Client: The target is the endoribonuclease YoeB: MKQSNWQVKMVRSARGDLKKVRQSYLRDTFSEILATLKTNPFEETQSFEKLTPPAAGKYSRRLNGQHRVVYKVDKAKQIVTILSLSAWPHYK

The starting antibody Fv, numbered sequentially along each chain, is: VH: EVQLVQSGRGLVRPGGSLRLSCAASGFTFSKHYMSWVRQGPGMGLEWVSTINPSGTLIYYVDSVKGRFTISRDNSKDTLFLHMTSLRAEDTAVYYCAKRLDIDGDSRYLDSWGQGTLVTVSS VL: DIVMTQSPSTLSASVGDRVTITCRASQSVGIFLAWYQQKPGKAPKLLMYKANILHTGVPSRFSGSGSGTEFTLTISSLQTDDFATYYCQKHSVGRYTFGPGTKVEIK

This is the structural model for those sequences.
């Protein structure tokens, strides 16, 4: 499958969580996920999965055993929108 | 069984070039990050480069940027390292390695090739 | 950049000894730390990941502990097969950082 650069956006409600992730040990894992989303949001790495129910059009990638990046994809505009970072890191 | 079989090579003069290869079998090569790690004589392990499954994300240690090029051919399940402008400090055993990717947080090198000795010497 | 250190750099021990090796990171890495074993002339082998999960085929005399910035690898009763160099390793954005290694030698 041929993939091109994707624009990655984040809903406002997830932006506070982003700051906490970037200040934690998860920052590097998130950066790898972000780089993946920019090049191929369907790459089968990082425990990629399409979430239930399938009609919602949501996907996740795993930050660690407890945290996921949840996003949706607009293929026509090549935009990825991050919807949540599903839990706070509690490892320090 | 996962196998990574590396090319044999080589003695090179400073400023020279060399291409290493690493043939993969026993896993779906096109779905895995791959890396090169080197070890100088009597030295510890030094990561060199990493490439994602599609070849669109590539990382290098600073000391090799502009001189080394990692690439992959997913149709032949083969990883490459093209080295140019070689220096004495590049003398090392070069290992290719497969990344463990069981879930999103398991990013470790679980299978390694046998190593290729590269000697840069006048 | 995260700096990884290991102590001791070299350790002399006898078969049957309890051996402990320490790895320290300059910043928290959570539990995302691996240990590798390397024998002379051989490629490294993954020993443990996520600080304390044994890779397939690793004997139960190996154990790991720690989180954050300090980690230990323990061999409960050293065997002849365990004389090797041990490296800790942290991943960062497609990059890997190895500790300098701890060589376990026969006394």
């Amino acid at each position: 499958m041929k993939q091109s650069n994707w624009q990655v956006k984040m809903v406002r409600s997830a932006r506070g969580d982003l700051k906490k992730v970037r200040q934690s040990y998860l920052r590097d894992t998130f950066s790898e996920i972000l780089a993946t989303l920019k090049t191929n949001p369907f790459e089968e790495t990082q425990s990629f999965e399409k979430l239930t129910p399938p009609a919602a059009g949501k996907y996740s990638r795993r930050l660690n055993g407890q945290h996921r990046v949840v996003y949706k994809v607009d293929k026509a505009k090549q935009i990825v929108t991050i919807l949540s970072l599903s839990a706070w890191p509690h490892y320090k | 069984e996962v196998q990574l079989v590396q090319s044999g090579r080589g003695l090179v003069r400073p400023g020279g070039s060399l291409r290493l290869s690493c043939a993969a079998s026993g896993f779906t090569f096109s779905k895995h990050y791959m890396s090169w790690v080197r070890q100088g004589p009597g030295m510890g392990l030094e990561w060199v480069s990493t490439i994602n499954p599609s070849g669109t994300l590539i990382y290098y240690v600073d000391s090799v940027k502009g001189r080394f090029t990692i690439s992959r051919d997913n149709s032949k399940d083969t990883l490459f390292l093209h080295m140019t402008s070689l220096r004495a400090e590049d003398t090392a055993v070069y290992y290719c390695a497969k990344r463990l990717d069981i879930d999103g947080d398991s990013r470790y090198l679980d299978s390694w090739g046998q190593g290729t000795l590269v000697t840069v010497s006048s | 950049d995260i700096v990884m250190t290991q102590s001791p750099s070299t350790l002399s021990a006898s078969v049957g000894d309890r051996v402990t090796i320490t790895c320290r990171a300059s910043q928290s890495v959570g539990i995302f730390l691996a240990w590798y074993q390397q024998k002379p002339g051989k490629a490294p082998k993954l020993l443990m990941y996520k600080a304390n999960i044994l890779h397939t085929g690793v004997p139960s005399r190996f154990s790991g502990s720690g989180s954050g910035t300090e980690f230990t690898l323990t061999i409960s009763s050293l065997q002849t097969d365990d004389f090797a160099t041990y490296y800790c390793q942290k991943h960062s954005v497609g990059r890997y950082t190895f500790g300098p290694g701890t060589k376990v030698e026969i006394k």

Consultant: All structures here are computed, so every effect on binding is a prediction, not a measurement.

Client: The first step changes HC histidine 32 to asparagine and HC tyrosine 33 to phenylalanine. His32 has no steady contact; Tyr33 rests against target Thr45.

Consultant: Predicted affinity falls, so the starting design remains the reference. No reliable pose emerges. The lost hydroxyl may matter, but either mutation could be responsible.

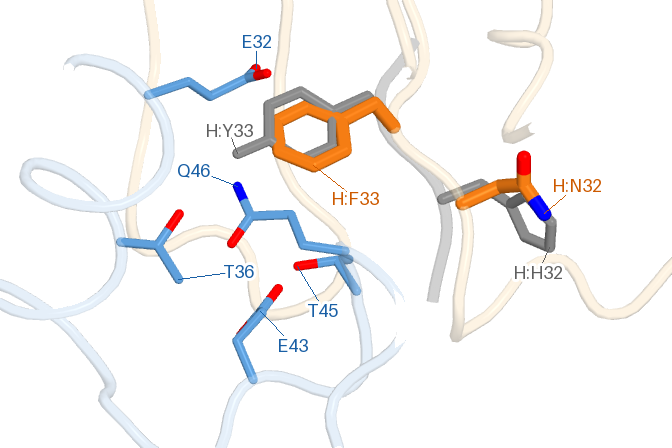
HC Phe33 and Asn32 near target Glu43 and Thr45, with old side chains gray, new ones orange and target residues blue. Each close-up shows one of several predicted models, with close polar atoms joined by dashes; some don't hold up in repeat predictions, and the text doesn't count them.

Client: What about HC tyrosine 33 to phenylalanine with LC histidine 91 to methionine? His91 grazes target Asp28 and Glu32.

Consultant: The modelled interface deteriorates, and the pose is uncertain. Both mutations remove polar groups near an acidic surface, a possible cause.

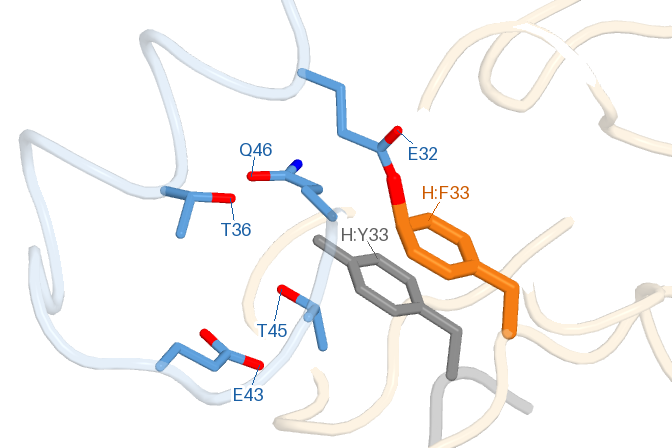
HC tyrosine 33 to phenylalanine, with target Glu43 and Thr45.

Client: And LC histidine 91 to glycine, plus HC tyrosine 59 to phenylalanine? Tyr59 just brushes target Ala35.

Consultant: This is predicted to impair binding, again without a dependable pose. Both His91 replacements fare badly, hinting that its ring is useful, though neither comes alone.

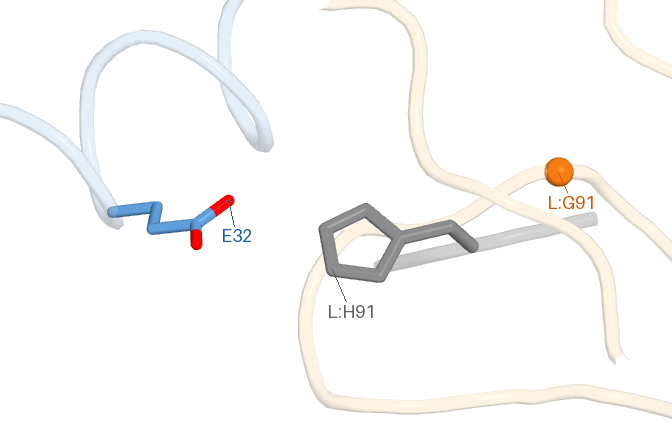
LC histidine 91 to glycine, with target Glu32.

Client: Next are HC proline 53 to arginine and LC phenylalanine 32 to tryptophan. Pro53 sits against target Glu43 and Thr45, Phe32 against target Tyr25 and Leu26.

Consultant: Predicted affinity falls sharply. The binder cannot be placed confidently; larger side chains may crowd both sites.

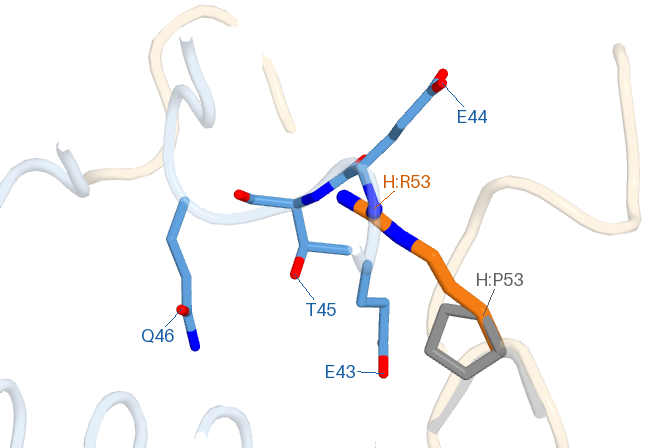
HC proline 53 to arginine, overlaid on the earlier pose, with target Glu43 through Gln46.

Client: Suppose we change LC phenylalanine 32 to glycine, with LC glutamine 27 to lysine? Gln27 lightly touches target Arg27.

Consultant: The modelled interface improves, and this becomes the reference. Neither new residue makes a steady contact, so contacts don't explain the gain. Removing the ring may let the binder settle differently.

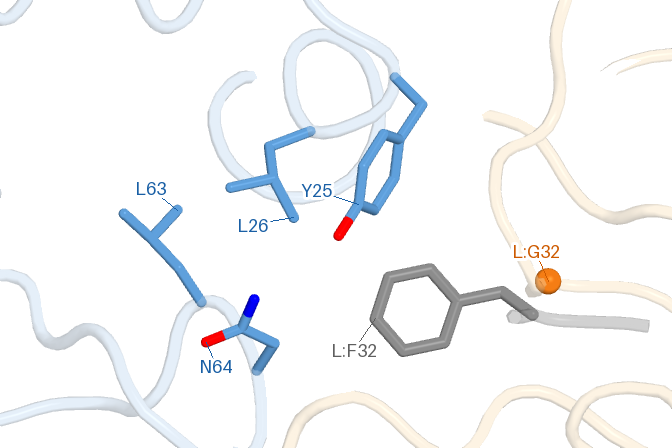
LC phenylalanine 32 to glycine, with target Tyr25 and Leu26.

Client: On that background, HC aspartate 101 to glutamate and HC serine 106 to glycine? Asp101 now only skims target Gln46, and Ser106 has no stable contact.

Consultant: Predicted affinity rises substantially, and both mutations enter the reference. Glu101 hydrogen-bonds to the backbone of target Gln46, despite lying near the like-charged target Glu32. LC His91 gains a hydrogen bond to that Glu32. Glutamate's extra reach may help, as may flexibility from Gly106, which makes no steady contact.

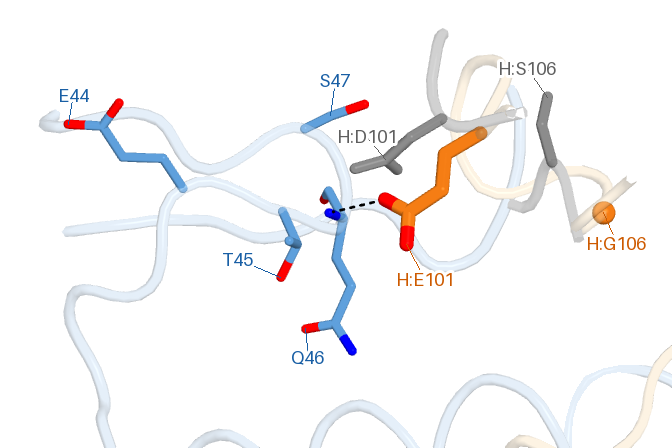
HC Glu101 and Gly106, with target Glu44 through Ser47.

Client: How about HC leucine 57 to methionine and LC serine 28 to valine? Leu57 lies against target Ala35 and Thr39; Ser28 grazes target Tyr25.

Consultant: They are predicted to destabilize the complex considerably. Met57 trades Thr39 for target Thr36, Val28 has no steady contact, and the hydrogen bonds from HC Glu101 and LC His91 disappear. Branched leucine may fit this helix better.

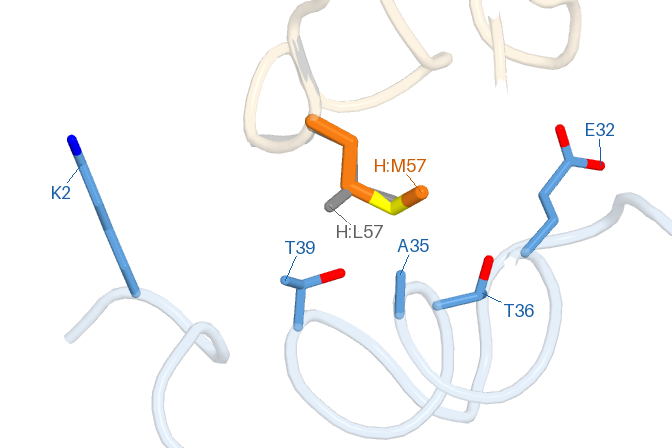
HC leucine 57 to methionine, with target Ala35, Thr36 and Thr39.

Client: Now HC serine 54 to glutamate and HC threonine 56 to alanine. Ser54 brushes target Glu43, and Thr56 brushes target Lys2, Ser4 and Thr39.

Consultant: The modelled interface deteriorates badly, leaving no trustworthy pose. Glu54 might repel Glu43, while alanine offers less surface for packing.

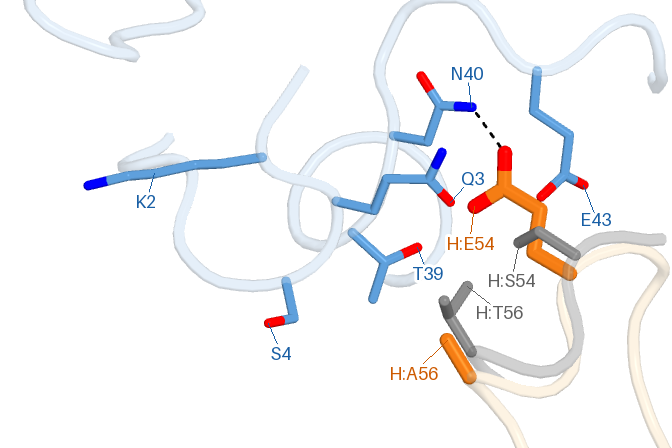
HC Glu54 and Ala56, with target Lys2, Ser4, Thr39 and Glu43.

Client: What of HC tyrosine 33 to alanine and HC aspartate 105 to asparagine? Besides touching Thr45, Tyr33 now hydrogen-bonds to target Glu43. Asp105 packs against target Asn64 and bonds to the backbone of target Gly65.

Consultant: Predicted affinity falls a long way. Ala33 loses its contacts, and Asn105 only skims the target. HC Ser54 gains a bond to Glu43, but HC Glu101's backbone bond and LC Lys90's salt bridge to target Asp28 vanish. Tyrosine's hydroxyl and aspartate's stronger hydrogen-bond acceptor probably both matter.

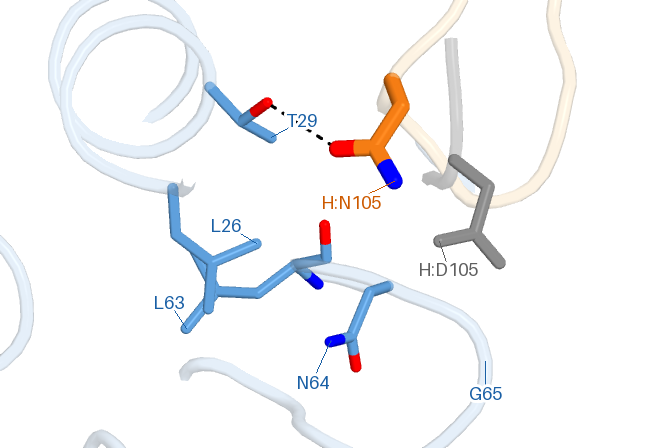
HC aspartate 105 to asparagine, with target Leu63, Asn64 and Gly65.

Client: Then HC lysine 31 to isoleucine and LC glycine 94 to isoleucine? Lys31 forms a salt bridge with target Glu44, and Gly94's backbone bonds to target Glu32.

Consultant: The pair is predicted to impair binding severely. Both interactions go, as does LC His91's bond, although HC Tyr33 now packs against Glu32. Isoleucine cannot pair with a charge, and may distort the loop at LC 94.

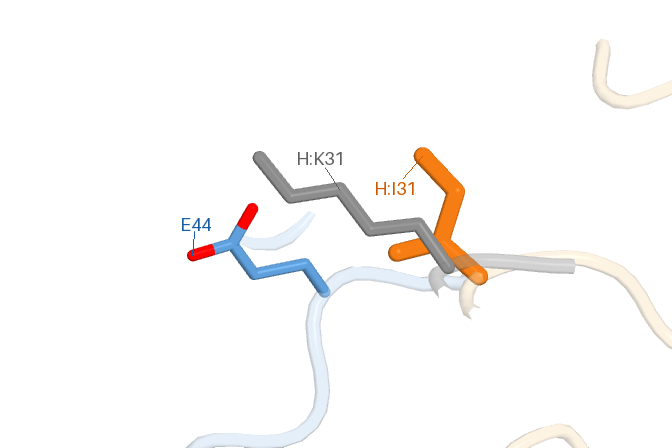
HC lysine 31 to isoleucine, with target Glu44.

Client: Consider HC threonine 56 to valine and LC lysine 27 to arginine. Thr56 has only those glancing contacts, and Lys27 sits near the like-charged target Arg27.

Consultant: These are predicted to stabilize the complex, giving a new reference. Val56 packs against target Thr39, plausibly helped by a methyl replacing the hydroxyl. LC Arg27 remains near the target's arginine but forms a salt bridge with target Asp28. Either could supply the gain.

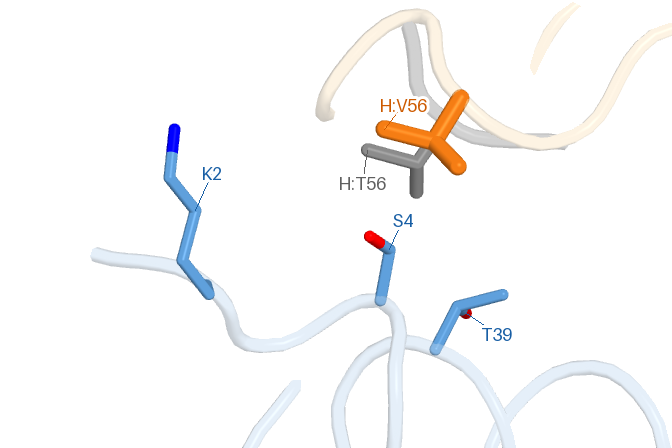
HC threonine 56 to valine, with target Lys2, Ser4 and Thr39.

Client: From there, HC leucine 57 to glutamate and LC lysine 90 to tyrosine? Leu57 still covers target Ala35 and Thr39, while Lys90 now hardly touches target Asp28.

Consultant: Predicted affinity falls steeply. Glu57 bonds to target Thr36 and Tyr90 to Asp28, among other new hydrogen bonds. But Glu57 nears the negative target Glu32, HC Pro53 leaves target Glu43, and HC Glu101 loses its backbone bond. As with methionine, abandoning Thr39 may be costly.

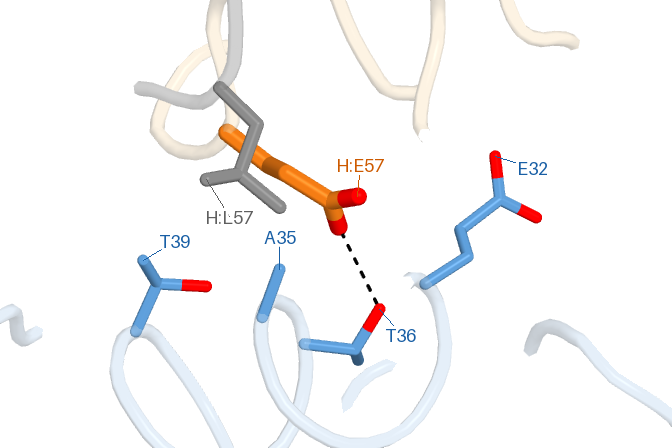
HC leucine 57 to glutamate, with target Glu32, Ala35, Thr36 and Thr39.

Client: And HC proline 53 to tyrosine with LC valine 29 to aspartate? Pro53 rests on target Glu43 and Thr45; Val29 grazes target Tyr25.

Consultant: The modelled interface deteriorates greatly, with no convincing pose. Like arginine, tyrosine may be too bulky here, though Asp29 could also disturb its own loop.

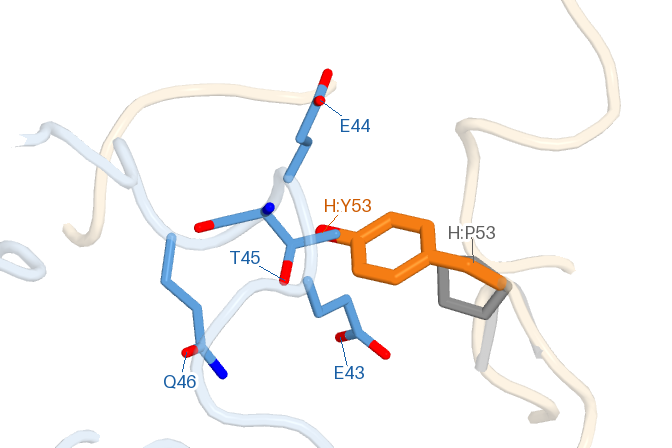
HC proline 53 to tyrosine, overlaid on the earlier pose, with target Glu43 through Gln46.

Client: What happens with HC aspartate 103 to serine and LC glycine 30 to arginine? Asp103 shares a backbone-to-backbone hydrogen bond with target Gly65; Gly30 skims target Tyr25.

Consultant: A large loss of binding is predicted. Arg30 packs against and bonds to Tyr25, but Ser103 disengages, and HC Glu101 and Asp105 lose their bonds to the target backbone. That suggests the whole HC loop shifts.

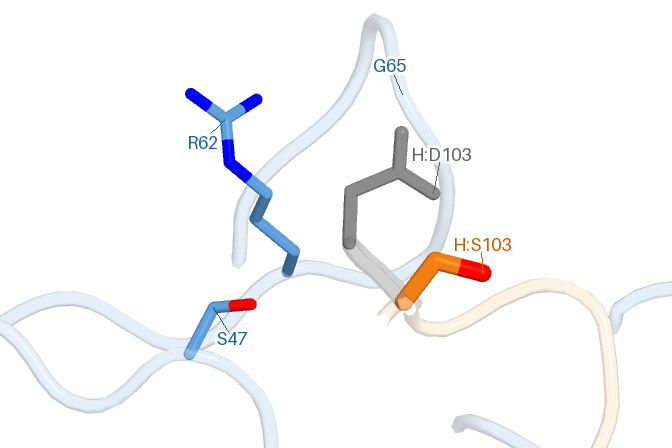
HC aspartate 103 to serine, with target Ser47, Arg62 and Gly65.

Client: Take HC asparagine 52 to tyrosine, together with LC glycine 94 to isoleucine. Asn52 hydrogen-bonds to target Glu43, and Gly94 to target Glu32.

Consultant: This is predicted to destabilize the complex markedly. Tyr52 bonds to target Thr36 instead; HC Ser54 picks up Glu43 while HC Pro53 leaves it. Ile94 and LC His91 again lack their Glu32 bonds, suggesting that this loop needs glycine.

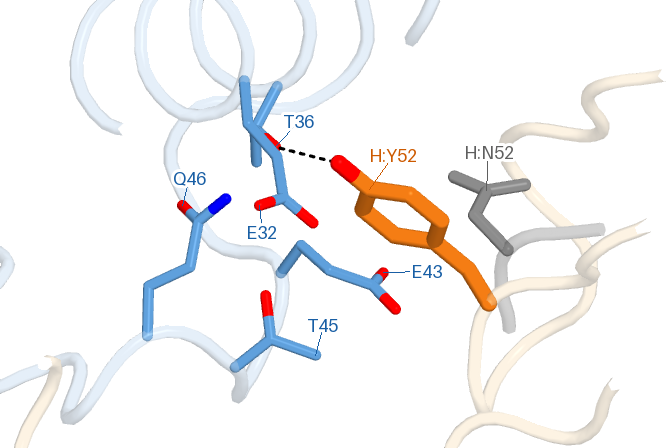
HC asparagine 52 to tyrosine, with target Thr36 and Glu43.

Client: What about HC lysine 31 to tyrosine and HC glycine 104 to glutamine? Lys31 pairs with target Glu44; Gly104 brushes target Thr29, Ser47 and Arg62 through Asn64.

Consultant: Predicted affinity falls heavily, and the pose is unresolved. Tyrosine, like isoleucine, gives up the charge, and glutamine may not fit glycine's narrow space.

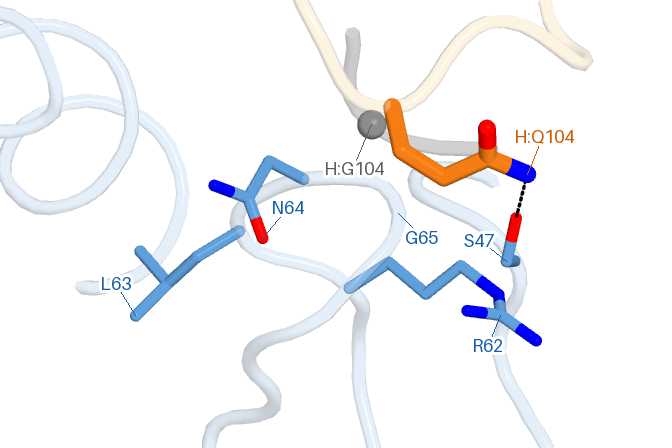
HC glycine 104 to glutamine, with target Ser47, Arg62, Leu63 and Asn64.

Client: Which design comes out best, and what does this target want?

Consultant: The best carries HC Val56, Glu101 and Gly106 with LC Arg27 and Gly32. Its modelled interface is confident and far better than the start's: VH: EVQLVQSGRGLVRPGGSLRLSCAASGFTFSKHYMSWVRQGPGMGLEWVSTINPSGVLIYYVDSVKGRFTISRDNSKDTLFLHMTSLRAEDTAVYYCAKRLEIDGDGRYLDSWGQGTLVTVSS VL: DIVMTQSPSTLSASVGDRVTITCRASRSVGIGLAWYQQKPGKAPKLLMYKANILHTGVPSRFSGSGSGTEFTLTISSLQTDDFATYYCQKHSVGRYTFGPGTKVEIK

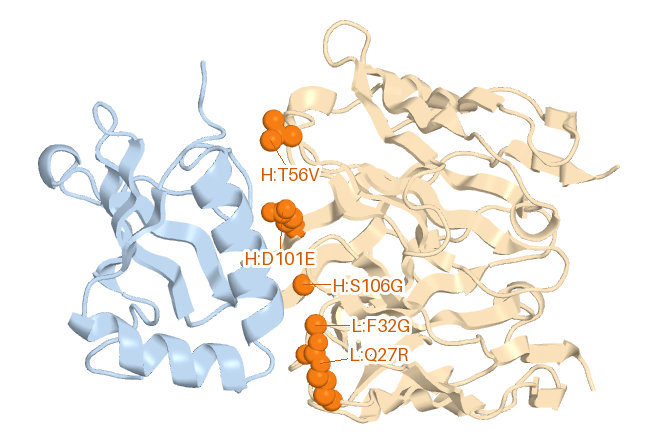
The final complex, target pale blue and binder pale orange, with changed side chains as orange spheres.

Consultant: The predictions favor positive or hydrogen-bonding partners for the target's acids. HC Arg99 and Arg107 with LC His91 and Gly94 engage Glu32; LC Arg27 and Ser92 engage Asp28; HC Lys31 and Asn52 meet Glu44 and Glu43.

They favor branched nonpolar residues at HC 56 and 57 against target Ala35 and Thr39, and HC Tyr33 and Pro53 over target Thr45. HC Glu101, Asp103 and Asp105 hold the target backbone at Gln46 and Gly65.

They disfavor bulk at HC 53 and 104 or LC 32 and 94, added acids near the target's glutamates, and new contacts that displace this network. Since every step pairs two mutations, these individual preferences remain inferences.